# A minibinder against molybdopterin oxidoreductase from Terrisporobacter

The starting design was a helical minibinder of 73 residues, and the predictions could not place it reliably on its target, molybdopterin oxidoreductase from Terrisporobacter. Every structure and binding outcome described here was computed, not measured.

Target sequence: MKKIFTCIICPNGCEVEVELKNNIIDNIEGATCKKGKEYVIQEISNPQRNIATSVKVLNGDLDIVSVRLNKSISKSMIFDVMKEIKTLEVKAPVKIGDIIKSNILNLDVDVIATKNIDSI

Starting design: MKKLTEEELLEILMEHIKEFPEVFYDEDFNEEYLKEMVENVYEAFGDEVDFEYLLKKALKYFERVLKEFRKRN

Predicted starting complex, target first:
Amino acid sequence: MKKIFTCIICPNGCEVEVELKNNIIDNIEGATCKKGKEYVIQEISNPQRNIATSVKVLNGDLDIVSVRLNKSISKSMIFDVMKEIKTLEVKAPVKIGDIIKSNILNLDVDVIATKNIDSI
Amino acid sequence: MKKLTEEELLEILMEHIKEFPEVFYDEDFNEEYLKEMVENVYEAFGDEVDFEYLLKKALKYFERVLKEFRKRN
Repeated sequence: MKKIFTCIICPNGCEVEVELKNNIIDNIEGATCKKGKEYVIQEISNPQRNIATSVKVLNGDLDIVSVRLNKSISKSMIFDVMKEIKTLEVKAPVKIGDIIKSNILNLDVDVIATKNIDSI
Repeated sequence: MKKLTEEELLEILMEHIKEFPEVFYDEDFNEEYLKEMVENVYEAFGDEVDFEYLLKKALKYFERVLKEFRKRN
């Protein structure tokens, strides 16, 4: 199976062709730098993703605040983190950048607010 | 204290979908992720939200975006 990646690490935007056999990298072509090869290897073995979801707000002028993670997590952890965020509550006021939950699931990642919510 | 209407909740959900575009282009993500996102909104409001309505609307929007992604493959 062949997949083509565009490297986002280098300004050249190299196209990297990867051949996989049994989900194992058999060949990598097109990478002109070490960081581009490392990017592609990570994208295949342990893709990283962010989350956008909501947290309940107590005593706010809105009952919900949008949140995201301050950095990406392993794609395999997305649903566990989503379920943990489901249990969170925050008291108004909320300011953009406020840490709603520190170190969620011991991933060294914080859940942060992306919207201001005033208190009632 | 005013609660959000179902329309306002749907708008928030659609903003989450737009803020997370890599989900729509990631062939490994699917309906399950979207369901969890809708459930997070539902858990925040409980009885005051029609979960089936929100889920149907979110799925319809997501399916349109996913169809466009699949046409390129």

Each step made one or more replacements in the working design, the best binder up to that point, and was judged against it. Residues belong to the binder unless labelled as the target's.

## Helix 1, helix 3 and the stretch between them

Step 1 combined Asp26Trp + Val41Gly, in a loop and helix 3, where no starting contacts could be assigned. Computed binding went down. The variant had no dependable placement either, so contacts could not explain the loss.

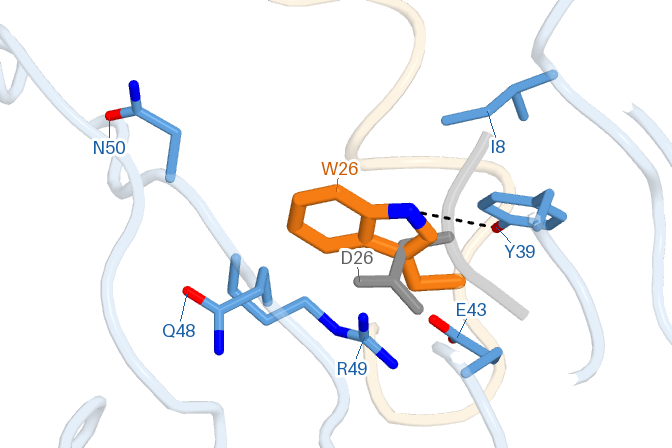
Asp26Trp near target Ile8, Arg49 and Asn50, with the old binder overlaid on the new pose, the old side chain gray, the new one orange and target residues blue. In every panel, a dashed line is a polar contact in that particular model; a bond that most other predictions lack is treated as absent in the text.

Step 2 tried Asp26Leu + Asp28Gln + Met37Gln in the same loop and helix, again without known partners. The set lowered computed binding, and the binder's position remained unresolved.

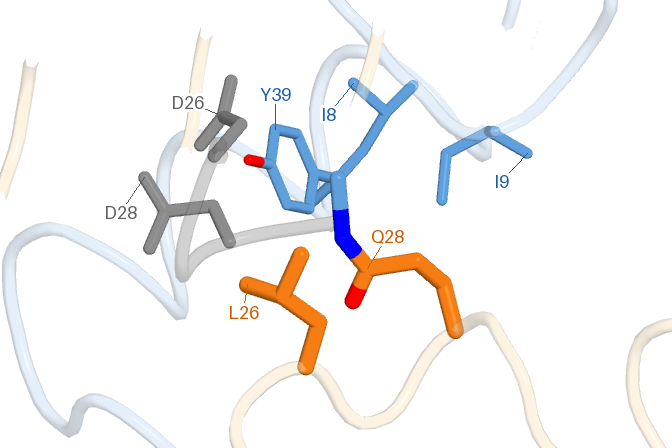
Asp26Leu and Asp28Gln, overlaid in the new pose near target Ile8, Ile9 and Tyr39.

Step 3 made His16Leu + Phe45Lys, in helices 1 and 3 of the still unplaced binder. Computed binding fell, with no trustworthy pose to suggest why.

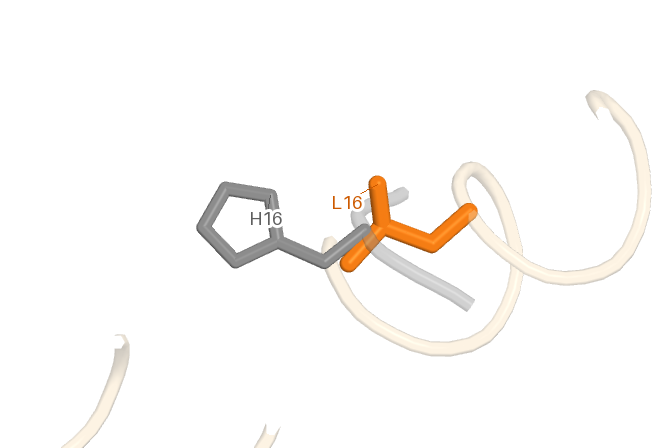
His16Leu, overlaid in the new pose, with no target residue near enough to draw.

Step 4 returned to that histidine with His16Gln alone. Computed binding went up sharply, and this became the working design. The binder now had a defined seat: Gln16 lay against target Ala52 and Thr53 and hydrogen-bonded to the target's Thr53 backbone, Ser54 and Ser66. Its flexible amide, both donor and acceptor, probably matched these polar strand groups in a way that a rigid histidine ring or a nonpolar side chain could not.

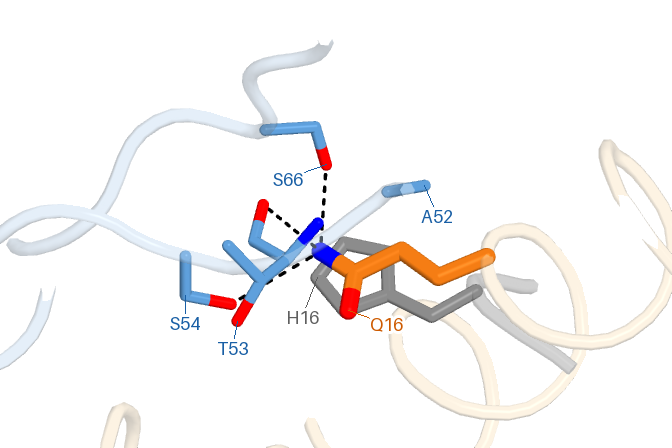
His16Gln with target Ala52, Thr53, Ser54 and Ser66.

## The N-terminus and the faces along the target's strands and helix

Step 5 made Glu32Arg in helix 3, where the glutamate rested on target Phe79. Computed binding held level, and Glu32 stayed. Arginine touched the same ring, suggesting that the side chain's carbon stem mattered more than its charge.

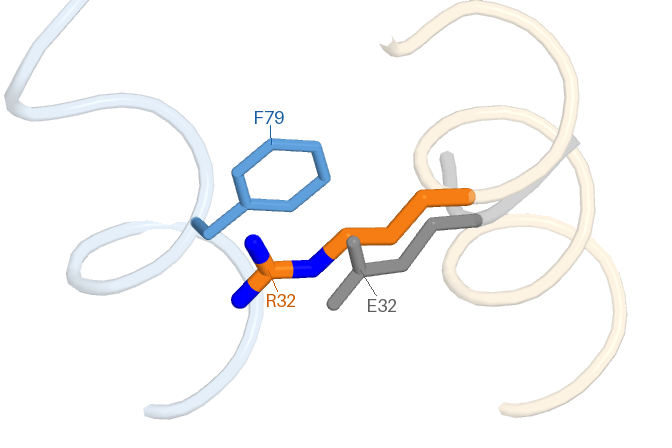
Glu32Arg beside target Phe79.

In step 6, Met1Phe replaced a terminal residue that had no lasting partner. Computed binding hardly moved, so Met1 remained. The ring reached target Gly60, Asp61 and Ile120, but contacts from a mobile chain end may have been worth little.

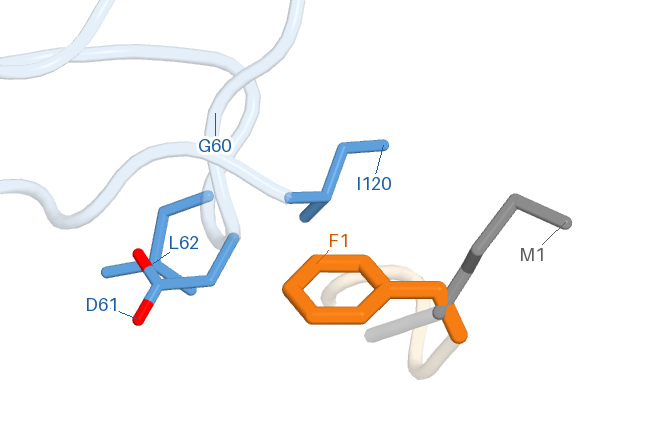
Met1Phe, overlaid in the new pose near target Gly60, Asp61, Leu62 and Ile120.

Step 7 paired Phe20Val + Ala44Ile. Loop residue Phe20 had covered target Asn50, Ile51, Ala52 and Arg68, while Ala44 in helix 3 met only target Lys56. Computed binding rose, and both replacements were kept.

Ile44 spread across target Ser54, Val55, Lys56 and Ile64, plausibly filling space that alanine left empty. Val20 gave up target Arg68, which gained a backbone hydrogen bond with the binder's Glu19. Either replacement could have supplied the benefit.

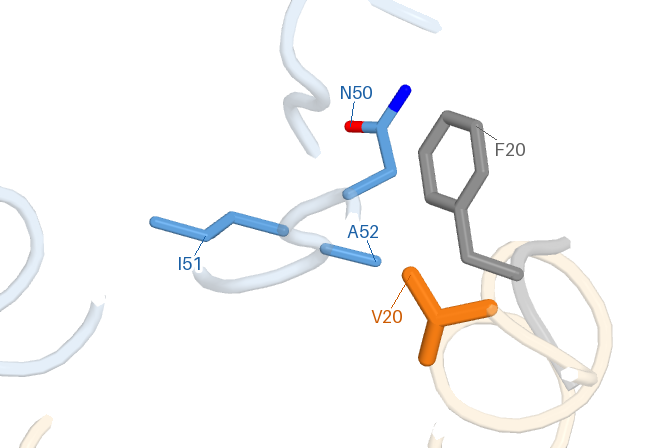
Phe20Val, overlaid in the new pose beside target Asn50, Ile51 and Ala52.

Step 8 introduced Gln16Val + Glu22Ala + Ile44Phe + Asn73Asp. Gln16 and Ile44 had engaged the target's strands, Glu22 had touched target Arg49 and hydrogen-bonded to the target's Asn50 backbone, and Asn73 had been free. Computed binding dropped steeply, and the binder lost its defined seat. Valine's inability to make the glutamine's hydrogen bonds was a likely cause, though the other replacements, notably the bulky Phe44, may have contributed.

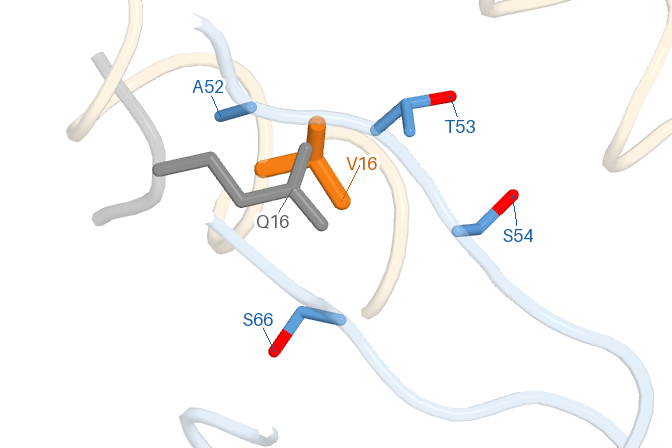
Gln16Val with target Ala52, Thr53, Ser54 and Ser66.

## Helices 2 and 3

Step 9 tested Tyr33Leu + Arg70Leu. Tyr33 had leaned on target Ile78 and Met82 and hydrogen-bonded to the backbone of target Ala52; Arg70, in helix 4, had no regular partner. Computed binding was essentially unchanged, and the pair was set aside. Leu33 lost the hydrogen bond and settled against target Ile51 and Met82, while Leu70 stayed out of contact.

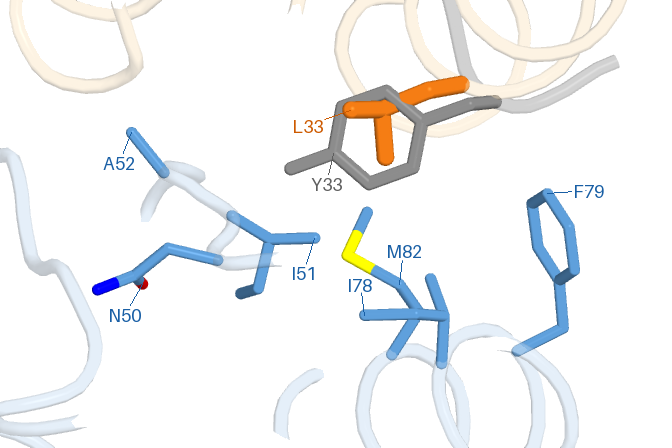
Tyr33Leu among target Ile51, Ala52, Ile78, Phe79 and Met82.

Step 10 isolated Tyr33Leu, starting from the same tyrosine contacts. Computed binding again stayed level, leaving the working design as it was. Leucine met target Ile51 and Met82 as before, so nonpolar contact apparently made up for the missing hydrogen bond.

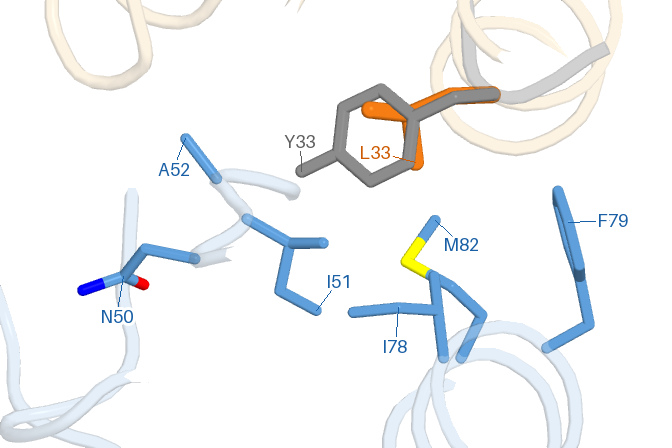
Tyr33Leu alone, with target Ile51, Ala52, Ile78, Phe79 and Met82.

Step 11 made Glu22Tyr + Glu39Asn + Phe45Met. Glu22 had engaged target Arg49 and Asn50, Glu39 had formed a salt bridge with target Lys86, and Phe45 had lain on target Asp63 and Ile64. No clear change in computed binding followed, and none was kept. Tyr22 retained the backbone hydrogen bond and added target Ile78, while Asn39 and Met45 only grazed target Lys86 and Asp63, respectively. Gains and losses may have cancelled.

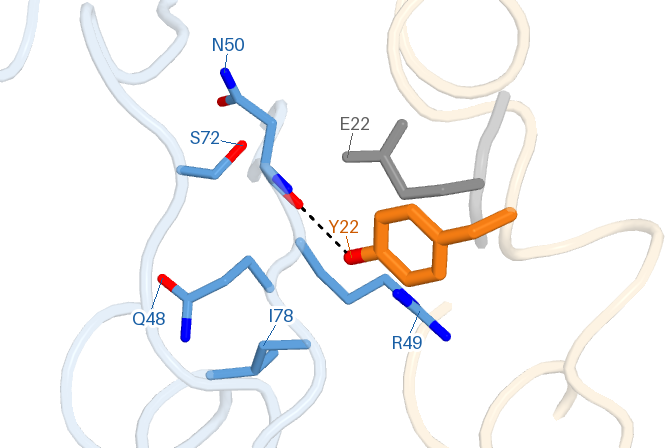
Glu22Tyr with target Gln48, Arg49, Asn50, Ser72 and Ile78.

Step 12, Asp28Glu, lengthened a helix 3 residue that had no persistent target contact. Computed binding stayed put, as did the working design. The glutamate kept the charge and likewise found no partner.

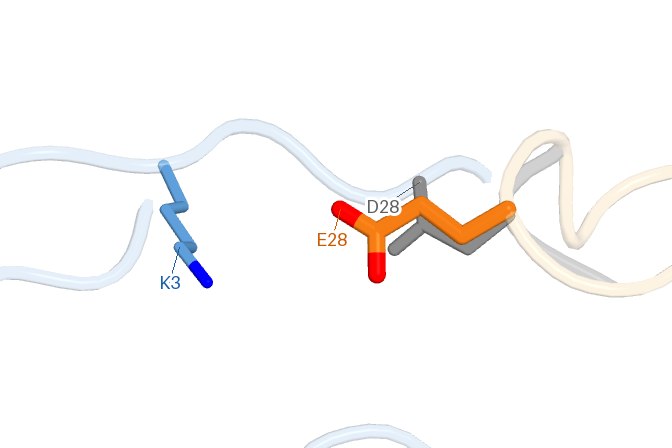
Asp28Glu with target Lys3.

Step 13 combined Met1Ile + Glu22Asp + Asp28Tyr + Ile44Lys. Met1 by then touched target Asp63 and Ile120, Glu22 met target Arg49 and Asn50, Asp28 was free, and Ile44 covered its strand patch. Computed binding went down by a large margin.

Lys44 left the patch and merely brushed target Lys86, whose salt bridge to the binder's Glu39 disappeared. Ile1 retained little contact, Asp22 stayed with target Arg49, and Tyr28 found nothing. Putting a positive charge near target Val55, Ile64 and two lysines was probably the main cost, although it was not tested alone.

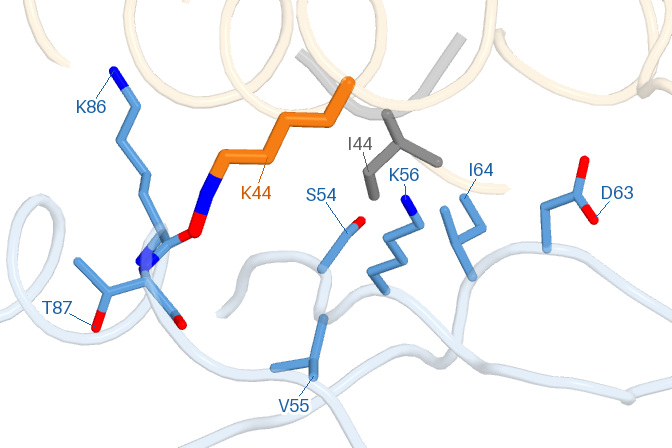
Ile44Lys with target Ser54, Val55, Lys56, Ile64 and Lys86.

Step 14 reversed a charge with Glu31Arg, at a helix 3 position outside the contact surface. Computed binding was about the same, and Glu31 remained. The arginine also engaged nothing, which likely explained the indifference.

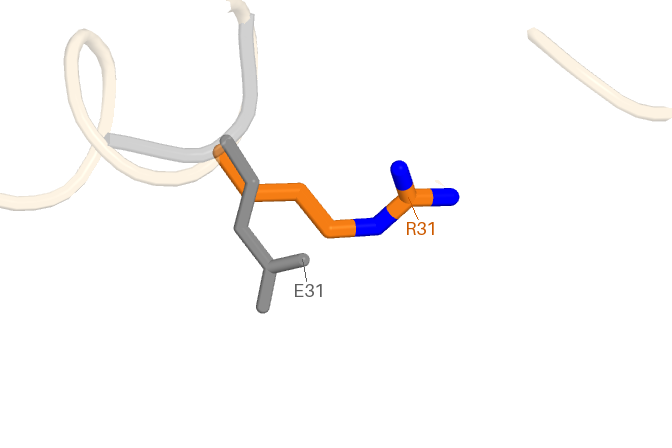
Glu31Arg, with no target residue within drawing range.

## The chain ends and the length of the interface

Step 15 brought Met1Gln + Met14Lys + Phe45Met. Met1 had touched target Asp63 and Ile120, Phe45 had touched target Asp63 and Ile64, and Met14 in helix 1 had no stable partner. Computed binding went up, and all three entered the working design.

Gln1 hydrogen-bonded to the target's Gly60 backbone and Asp63. Lys14 stayed free, and Met45 only skimmed target Asp63. Elsewhere, Lys2 paired backbone to backbone with target Asp61, Asp28 formed a salt bridge with target Lys75, and Val41 reached target Ile64. A polar terminus may have suited this acidic target loop, but the credit could not be divided.

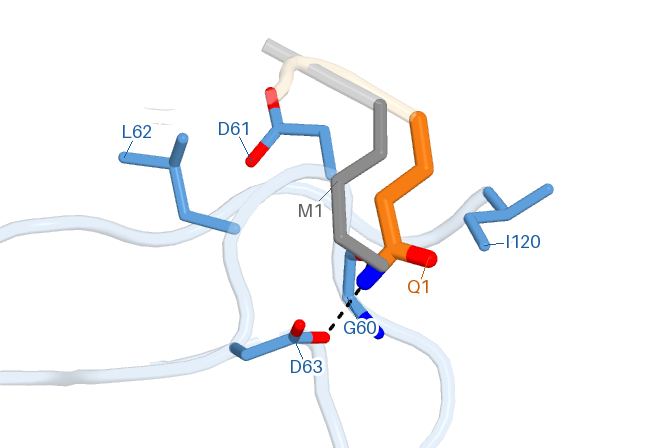
Met1Gln with target Gly60, Asp61, Leu62, Asp63 and Ile120.

Step 16 made Tyr33Leu + Lys35Tyr + Asp47Gly + Asn73Gln. Tyr33 had contacted the target's Ala52 backbone, Ile78, Phe79 and Met82. Asn73 had brushed target Thr6, and the other two had no consistent partners. The set raised computed binding and was carried forward.

Leu33 nestled against target Ile51, Phe79 and Met82, the other replacements gained no contacts, and Glu36 lost a salt bridge to target Lys86. The contacts did not explain the rise, particularly as Tyr33Leu alone had earlier been neutral.

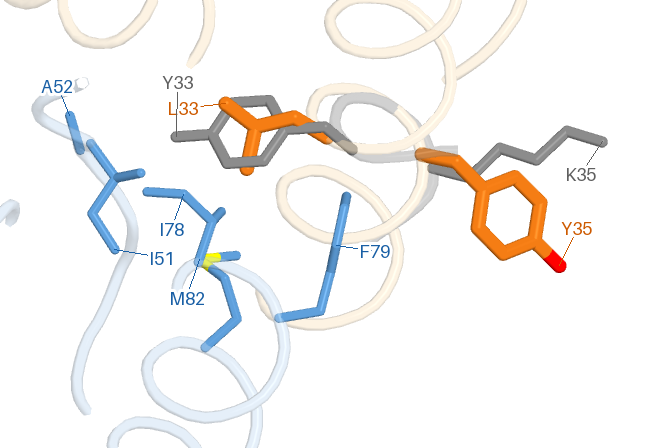
Tyr33Leu and Lys35Tyr with target Ile51, Ala52, Ile78, Phe79 and Met82.

Step 17 tried Gln1Val + Glu19Ser + Glu36Ser + Val41Lys. Gln1, Glu36 and Val41 had rested on target Ile120, Phe79 and Ile64, respectively. Glu19 had touched target Ala52 and held target Arg68 through a salt bridge and a backbone hydrogen bond. Computed binding fell heavily, and no reliable pose remained. Losing that salt bridge and placing lysine against nonpolar target Ile64 were both plausible causes, neither isolated.

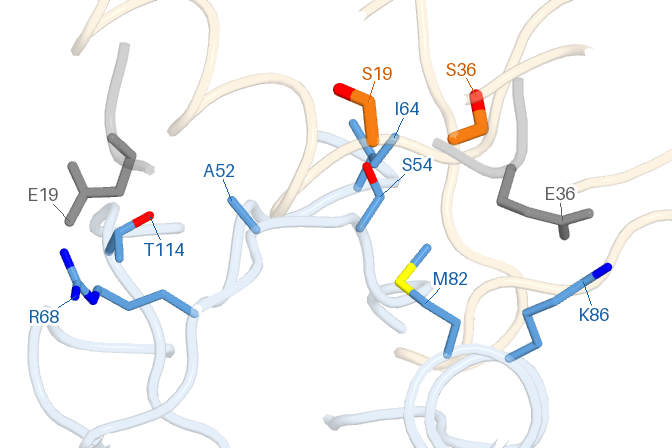
Glu19Ser and Glu36Ser, with the variant overlaid on the earlier pose near target Ala52, Arg68, Met82 and Lys86.

Step 18, Glu22Asp, shortened a residue that now only skirted target Arg49, Asn50 and Ser72. Computed binding showed no real shift, so Glu22 stayed. Aspartate made similarly faint contacts with target Gln48, Arg49 and Asn50, as might be expected at a tolerant edge.

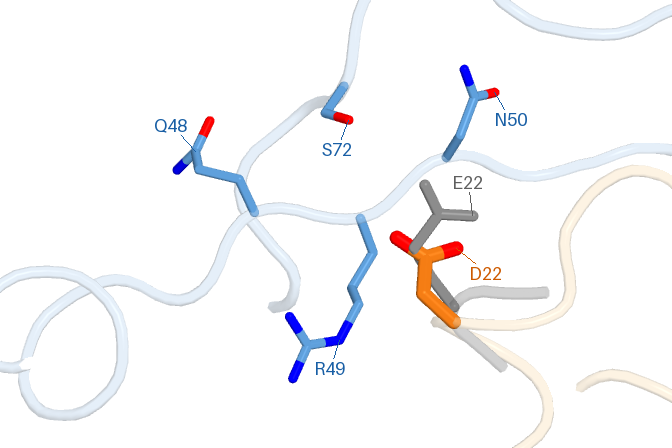
Glu22Asp with target Gln48, Arg49, Asn50 and Ser72.

Step 19 made Asn40Tyr in helix 3. The asparagine had hydrogen-bonded to the target's Thr53 and Ser54 backbone while touching target Lys86. Computed binding went down, and Asn40 was retained.

Tyrosine lay against target Ser54 and Lys86 and bonded to the latter's backbone, but the original hydrogen bonds were gone. Glu39 and Glu43 lost their salt bridges to target Lys86, although Glu36 regained one, and Ile44 slipped off target Val55. The ring was probably too large for this polar site and disturbed its neighbours.

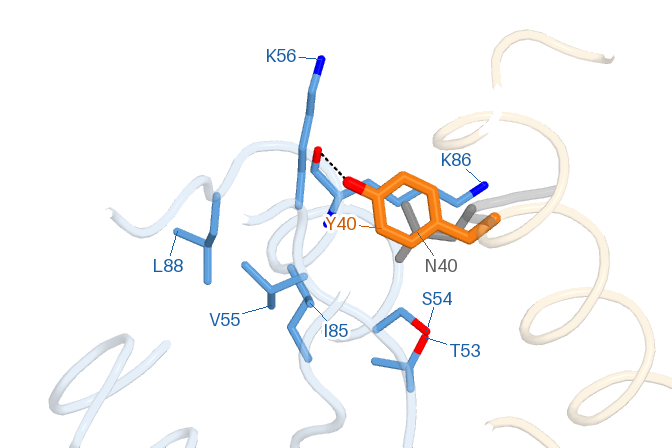
Asn40Tyr with target Thr53, Ser54, Val55, Lys56 and Lys86.

## The whole interface

The best design was the one from step 16, with computed binding far above the start and a confidently predicted interface. It carried Met1Gln + Met14Lys + His16Gln + Phe20Val + Tyr33Leu + Lys35Tyr + Ala44Ile + Phe45Met + Asp47Gly + Asn73Gln.

Final design: QKKLTEEELLEILKEQIKEVPEVFYDEDFNEELLYEMVENVYEIMGGEVDFEYLLKKALKYFERVLKEFRKRQ

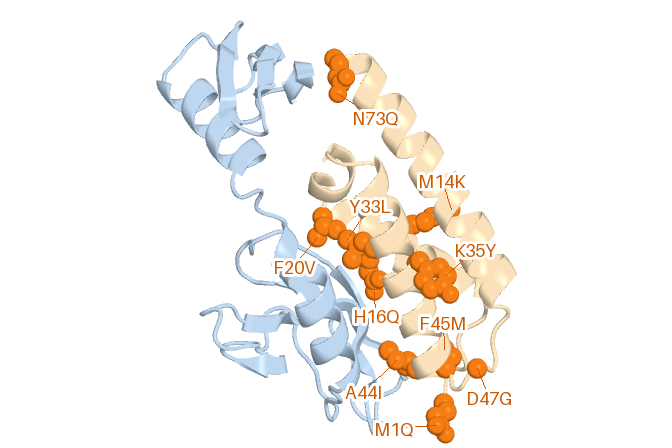
The final complex, with the target pale blue, the binder pale orange and side chains that differ from the start as orange spheres.

The predictions favored amide side chains that hydrogen-bonded to the target's strand at Thr53 and Ser54. Glutamine at binder position 16, which also reached target Ser66, and asparagine at 40 were each supported by a single replacement.

Around that polar core, the favored design used nonpolar side chains: Val20 on target Ile51 and Ala52, Val41 and Ile44 around target Ile64, and Phe29 and Leu33 along the target helix bearing Phe79 and Met82, where tyrosine also served at 33. Acidic residues met the target's positive charges, with Glu19 at target Arg68, Asp26 at target Lys75, and Glu39 and Glu43 at target Lys86. Binder positions 22, 28, 31 and 32 tolerated the single replacements tried.

The predictions disfavored a bulky ring at 40. With less certainty, because the replacements came in groups, they also argued against a nonpolar residue at 16, lysine at 41 or 44, phenylalanine at 44, and removing the acid at 19.